# Side-chain replacements in a minibinder against an RNA 2',3'-cyclic phosphodiesterase

The target was the RNA 2',3'-cyclic phosphodiesterase of an unclassified Marinobacter.

Target sequence: MRLFIGLALPAEIKQQVLATQHRCSGARWQNANQLHLTLNFIGQVAEDQAPALCNLVSDFSFTPFSLQLAGAGRFGSHALWLGVVPEEPVIQLYLALRHRLEAQGWPTERRRFRPHITVARLGRDSDCSHYLEVQREFRSVLFGVHQVALFASTQGPQGSQYEVIARSEEPMPPF

Starting binder sequence: QRKRKFSELTPEEKAEVRYYKAFYRIYDAAFDAIEEMNADGSKFTAAQRDIIWDLFEIAAQAYEIQAEEYDLDDEDEENQ

Modelled complex:
């Protein structure tokens, strides 16, 4: 199973992201199922080890916070993305989860973490300059981050498909 | 400041750059194969399509993590 930990986006936020998607030469746009924020990439996991990761994520808890998608960018010639504000609470989630993964003996990468939502995969001849110009000032509505999720990746006819196989504890609402 | 040259990197940094350049090449090849499959998929089996998509996703994730780490000058042309 190919696994990663991330944030699922609310349907309203996904609709706002999909509404930004317009023609960009050579881009392969992400669909609603594919839109997410990756926190910790795990990679290929044996099925008999997957329950341990499910428990790690299910037992995780954190103080909820507000997030907003903000601005557009690209990583080299391969990924077109939307940013988030504030980044710090998301970075703290990544670090806390990385520490738990290490404590249970999972390999982790200690590289710069840049919170983002990938919206398209690009070819070397893609031209997304218009998208970047138009969406430079993009802002979603504010939304609450209450859970992290463990995603399983499978291949379908249109590329990767993601399924949530575990979620962190949700805080009890007042009243 | 100016972009660093490959020759200015530590041995560890050089090895990492070579590693991610390999994924860049895999990504480009997989991207082209996906475009071919979408244009004419009649000669691709389901297993072949799954493998091409897996290579594409693996290469994309490896590159996405590291794409901004090394913004280098093209000095490598000197060491053909």
């Amino acid at each position: 199973m190919r696994l990663f930990i991330g944030l699922a986006l609310p349907a309203e936020i996904k609709q706002q992201v999909l509404a930004t998607q317009h023609r960009c030469s050579g881009a392969r746009w992400q669909n609603a199922n594919q839109l997410h924020l990756t926190l910790n990439f795990i990679g290929q996991v044996a099925e008999d080890q997957a329950p341990a990761l499910c428990n790690l994520v299910s037992d995780f808890s954190f103080t909820p916070f507000s997030l907003q998608l903000a601005g557009a960018g690209r990583f080299g010639s391969h990924a077109l993305w939307l940013g988030v504000v504030p980044e710090e609470p998301v970075i703290q989630l990544y670090l806390a989860l990385r520490h738990r993964l290490e404590a249970q003996g999972w390999p982790t990468e200690r590289r710069r973490f840049r919170p983002h939502i990938t919206v398209a995969r690009l070819g070397r001849d893609s031209d997304c300059s218009h998208y970047l110009e138009v969406q430079r000032e993009f802002r979603s509505v504010l939304f609450g981050v209450h859970q992290v999720a463990l995603f399983a990746s499978t291949q379908g006819p249109q590329g990767s498909q993601y399924e949530v196989i575990a979620r962190s504890e949700e805080p009890m609402p007042p009243f | 400041q100016r972009k660093r040259k490959f020759s200015e990197l530590t041995p560890e940094e050089k090895a990492e750059v070579r590693y991610y350049k390999a994924f860049y090449r895999i990504y480009d090849a997989a991207f082209d194969a996906i475009e071919e499959m979408n244009a004419d998929g009649s000669k691709f089996t389901a297993a072949q399509r799954d493998i091409i998509w897996d290579l594409f996703e693996i290469a994309a994730q490896a590159y996405e993590i590291q794409a901004e780490e090394y913004d280098l000058d093209d000095e490598d042309e000197e060491n053909q």

All structures and effects on binding were computed, and none was measured.

## I65Y + E68Q

In the binder's second helix, Ile65 grazed the target's Glu109 and Arg111, and Glu68 rested against its Phe75. With tyrosine and glutamine in their places, predicted affinity hardly moved. Tyr65 lay against the target's Phe41 and Arg111, while Gln68 kept Phe75 and hydrogen-bonded to Arg114. These added contacts brought no evident benefit, and the starting design was kept.

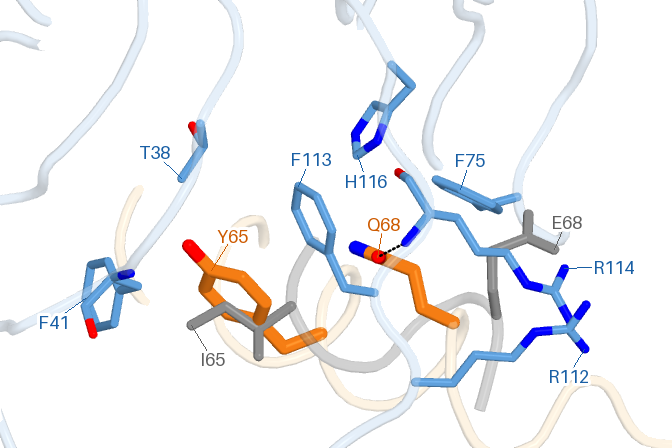
I65Y + E68Q near the target's Phe41, Phe75 and Arg114, with the old binder laid onto the new pose; old side chains are gray, new ones orange and target residues blue. Dashes in these pictures mark polar contacts in a single prediction; the discussion ignores those that don't recur across predictions.

## Y27Q + A67G

Tyr27, in the binder's first helix, leaned on the target's His78 and Leu122 and hydrogen-bonded to their backbones, while Ala67 touched the target's Phe75. The pair of replacements produced a predicted loss and was dropped. The variant could not be placed reliably on the target. Glutamine lacks tyrosine's ring and reach, and glycine tends to loosen a helix, so either could have been responsible.

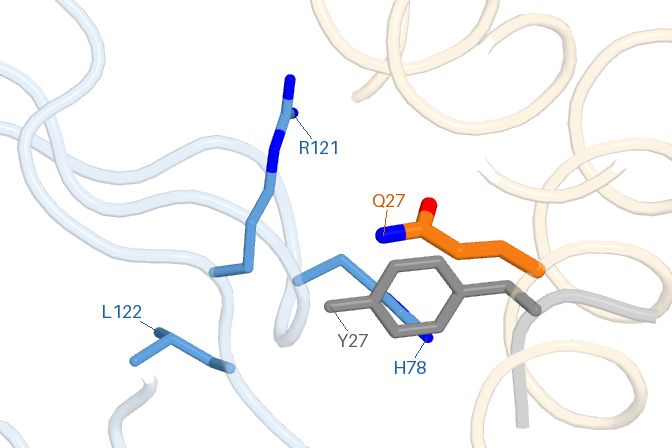
Y27Q beside the target's His78, Arg121 and Leu122.

## D54R + E68Y

The binder's Asp54 formed a salt bridge with the target's Arg2 and a hydrogen bond with Gln155, and Glu68 lay on the target's Phe75. This step left the modelled interface about as good as before and was not adopted. Arg54 only brushed Gln155, whereas Tyr68 met Phe75 and His116. Either the salt bridge mattered little or the new aromatic contact offset its loss.

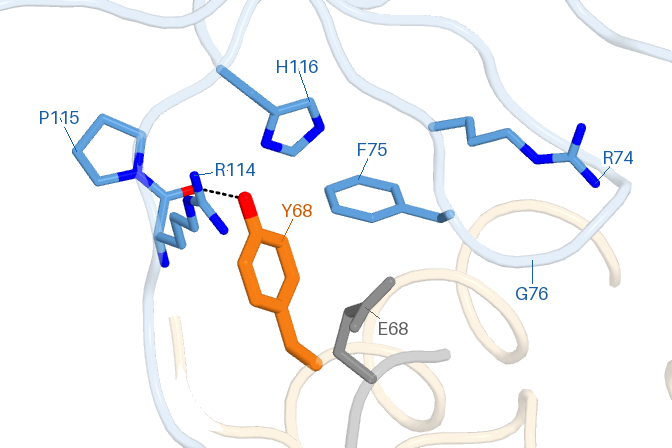
E68Y near the target's Phe75, Arg114 and His116.

## F31Q

Phe31, in the binder's first helix, sat against the target's Arg28, Leu122 and Gly123. Predicted affinity fell sharply with glutamine there, so phenylalanine stayed. No dependable binding arrangement emerged. A flat, nonpolar ring probably suited this patch of backbone and side-chain carbon in a way that a smaller, flexible amide could not.

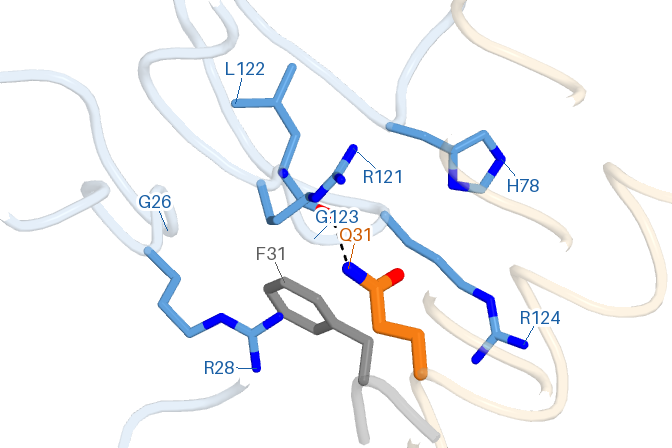
F31Q among the target's Arg28, Arg121, Leu122 and Gly123.

## D32E

The binder's Asp32 was paired with the target's Arg124. Lengthening it to glutamate made no appreciable predicted difference, and the replacement was set aside. Glu32 formed the same salt bridge, and elsewhere the binder's Tyr63 gained a hydrogen bond to the target's His78. The flexible arginine could apparently accommodate either acid.

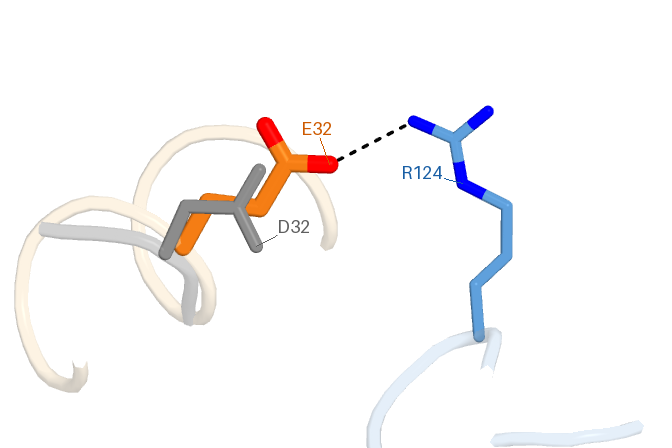
D32E next to the target's Arg124.

## D28H + D50Q

Asp28, in the binder's first helix, touched the target's Arg124, and Asp50, in the second, lay at the edge of the target's Gln155. The modelled interface improved, and this variant became the best design so far. His28 hydrogen-bonded to the target's Ser77 and nestled against Ser77, Gly123 and Arg124. Gln50 settled onto Gln155, although the binder's Asp54 lost its hydrogen bond to that residue. Both larger side chains plausibly filled space that aspartate had left open, but their contributions were not separated.

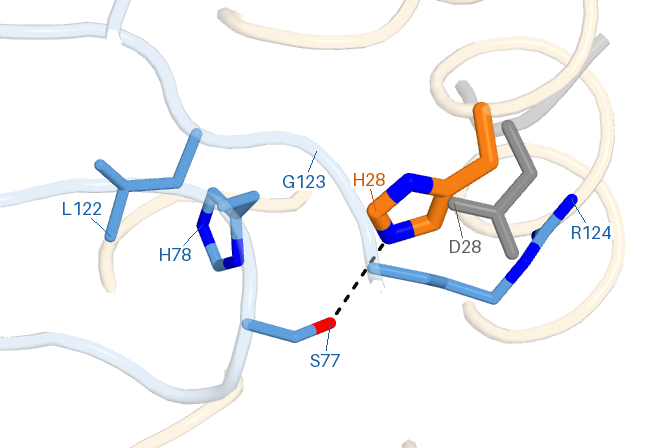
D28H near the target's Ser77, Gly123 and Arg124.

## F56E

Phe56, in the binder's second helix, rested on the target's Arg121. The glutamate variant was predicted to bind more tightly and was carried forward. Glu56 formed a salt bridge with the target's Arg28, while the binder's Phe31 picked up contact with Arg121. The binder's Asp54 also engaged the target's Arg2 and Gln155 again, though Ala67 slipped off Phe75. An acid probably complemented this arginine-rich surface better than a ring did.

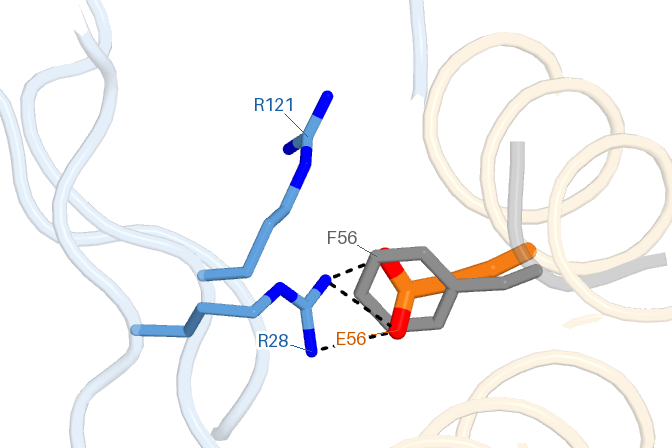
F56E with the target's Arg28 and Arg121.

## F31Y + I34F

The binder's Phe31 now contacted the target's Arg28, Arg121, Leu122 and Gly123, and Ile34, a turn further along, also touched Arg28. Enlarging both was expected to hurt binding, and neither replacement was kept. Tyr31 preserved the ring's contacts and added a hydrogen bond to the backbone of the target's Gly26, and Phe34 stayed on Arg28. However, the binder's His28 lost a hydrogen bond to Ser77, and its Asp32 lost the salt bridge to Arg124. The added bulk may have nudged the first helix out of position.

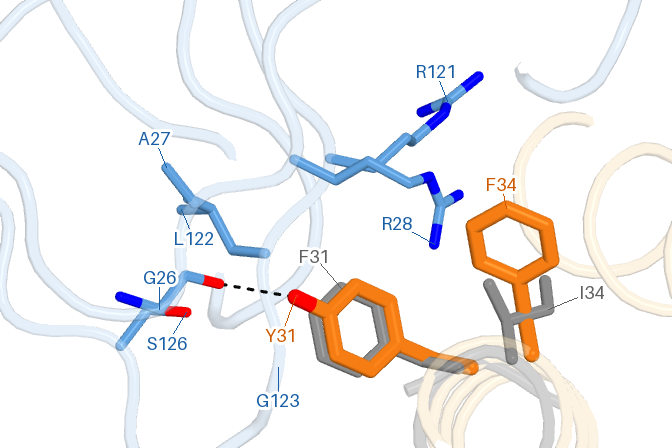
F31Y + I34F near the target's Gly26, Arg28, Leu122 and Gly123.

## Y24M

In the best design so far, Tyr24 of the binder's first helix made only glancing contact with the target's Ser77 and Arg124. Methionine left predicted affinity essentially level and was not retained. Met24 lay against the target's His78, and the binder's Glu69 gained a salt bridge to Arg114 while its Glu57 lost a hydrogen bond to Tyr162. The aromatic ring seemed dispensable at this position.

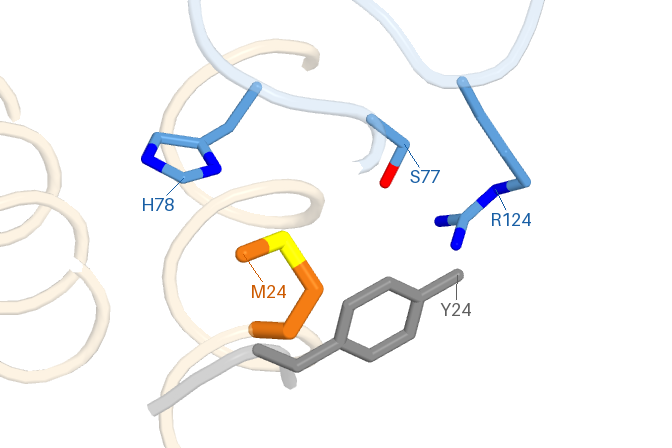
Y24M beside the target's Ser77, His78 and Arg124.

## E57R + E64R

The binder's Glu57 formed a salt bridge with the target's Arg2 and hydrogen bonds with Ser153, Gln155, Ser160 and Tyr162. Glu64, also in the second helix, paired with the target's Arg121 and touched Phe75 and His78. Reversing both charges caused a large predicted loss, and the glutamates stayed. The position of the variant on the target was uncertain. Arginines facing Arg2 and Arg121 would likely turn attraction into repulsion, though the share of each was unknown.

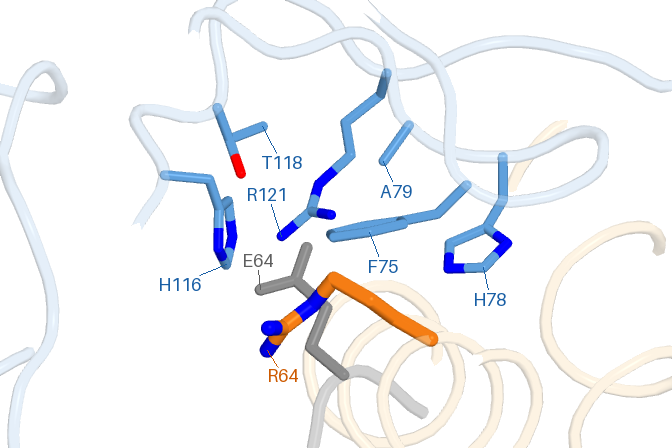
E64R near the target's Phe75, His78 and Arg121.

## H28I + F31Y

The binder's His28 hydrogen-bonded to the target's Ser77 and touched Gly123 and Arg124, while Phe31 occupied the adjoining patch around Leu122. The modelled interface deteriorated severely, and the pair was discarded. No trustworthy complex was obtained. Since F31Y had still allowed a defined complex alongside I34F, suspicion fell on isoleucine, whose side chain cannot hydrogen-bond, although this step did not isolate it.

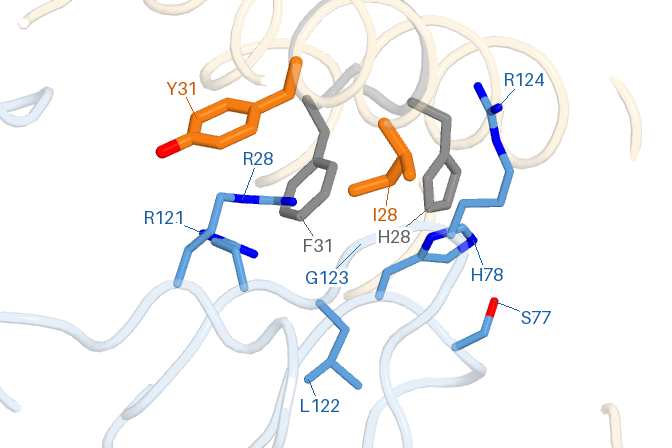
H28I + F31Y among the target's Arg28, Ser77, Leu122, Gly123 and Arg124.

## F31Y + E57G

This step altered the binder's Phe31, which lay on the target's Arg28 and the stretch from Arg121 to Gly123, and Glu57, with its polar network around the target's Arg2 and Ser160. The variant was predicted to bind more weakly and went no further. Tyr31 again reached the backbone of Gly26 but no longer lay against Arg28, and Gly57 had almost no contact. Losing the glutamate's network was a plausible cause, but tyrosine may have contributed, since each variant carrying it had a predicted loss.

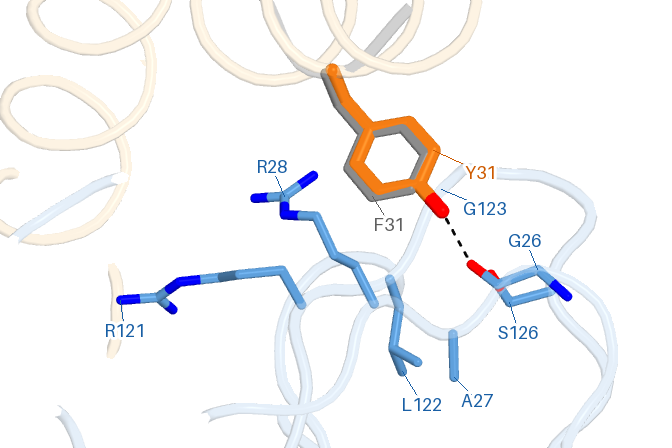
F31Y near the target's Gly26, Arg28, Arg121 and Leu122.

## Y27I

The binder's Tyr27 hydrogen-bonded to the backbones of the target's His78 and Leu122 and pressed against His78 and Arg121. With isoleucine there, predicted affinity dropped steeply, so tyrosine remained. As with Y27Q + A67G, the binder had no well-defined placement. Neither a polar nor an aliphatic substitute had sufficed, suggesting that the site needed a ring able to hold a hydroxyl against the target's backbone.

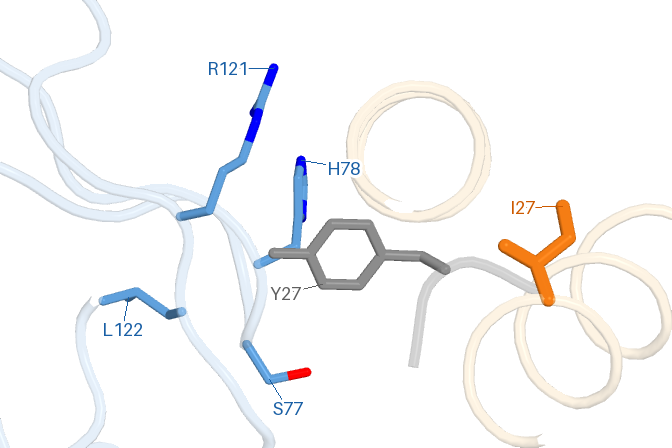
Y27I near the target's His78, Arg121 and Leu122, with the variant laid onto the earlier design's pose.

## Y24S + E68I

The binder's Tyr24 only skimmed the target's Ser77 and Arg124, and Glu68 by now had no consistent partner. Serine and isoleucine together gave a predicted gain, making this the best design so far. Ser24 hydrogen-bonded to the target's His78, and Ile68 fitted against Phe75, Arg112 and Arg114. The binder's Glu16 and Tyr20 also engaged the target's Arg111, while its Glu57 lost hydrogen bonds to Ser153 and Tyr162.

Isoleucine may have suited the phenyl ring and the arginines' carbon stems. Yet glutamine and tyrosine had also reached Phe75 from position 68, in other pairs, without a net benefit, and neither new replacement was tested alone.

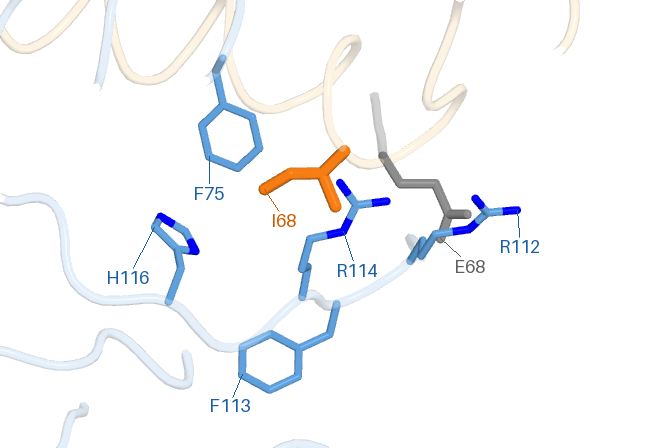
E68I near the target's Phe75, Arg112 and Arg114, with the old binder laid onto the new pose.

## I58L + E69D

In the binder's second helix, Ile58 had marginal contact with the target's Arg2, while Glu69 lay along the target's Arg111 and hydrogen-bonded to the backbone of Arg112. These conservative replacements lowered predicted affinity and were not kept. Leu58 met Arg2 and Asp69 formed a salt bridge with Arg112, but the earlier contacts of position 69 disappeared, as did the contact of the binder's Tyr63 with the target's Gly76. Aspartate may have been too short to reach the backbone, although an effect of leucine could not be excluded.

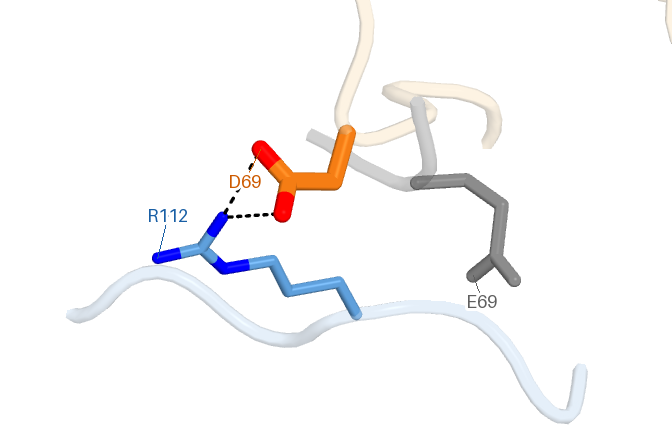
E69D beside the target's Arg112, with the old binder laid onto the new pose.

## The final design

The best design overall carried Y24S + D28H + D50Q + F56E + E68I. It was predicted to bind far more tightly than the starting design, and its interface was modelled with confidence.

Final binder sequence: QRKRKFSELTPEEKAEVRYYKAFSRIYHAAFDAIEEMNADGSKFTAAQRQIIWDLEEIAAQAYEIQAIEYDLDDEDEENQ

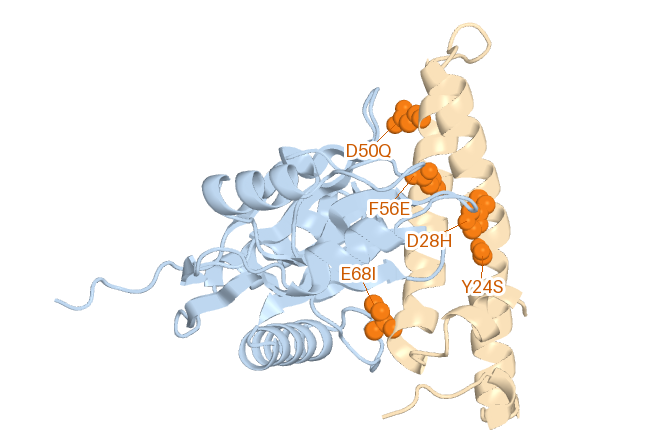
The whole final complex, with the target in pale blue, the binder in pale orange and side chains that differ from the start as orange spheres.

## What the predictions favored

On the binder's first helix, the predictions favored tyrosine at 27, bonded to the backbones of the target's His78 and Leu122, and phenylalanine at 31, against its Arg28 and Arg121 to Gly123. Single replacements at these positions were very costly. Histidine at 28 and serine at 24 supplied hydrogen bonds to the target's Ser77 and His78, though each arrived with a partner replacement.

On the second helix, the predictions favored acids facing the target's arginines, most clearly Glu56 opposite Arg28, and more tentatively Glu64 opposite Arg121. Isoleucine at 68 near the target's Phe75, glutamine at 50 on its Gln155 and full-length glutamate at 69 had support only from paired steps. Trp53 lay against the target's Arg28, Gln155, Gln158 and Gly159 but was never varied.

The predictions argued against removing the ring at binder position 27 or 31 and against reversing the charges at 57 and 64 together. Tyrosine at 31, isoleucine at 28 and glycine at 57 or 67 appeared only in pairs with predicted losses. New contacts alone were a poor guide, since several variants gained them with no rise in predicted affinity.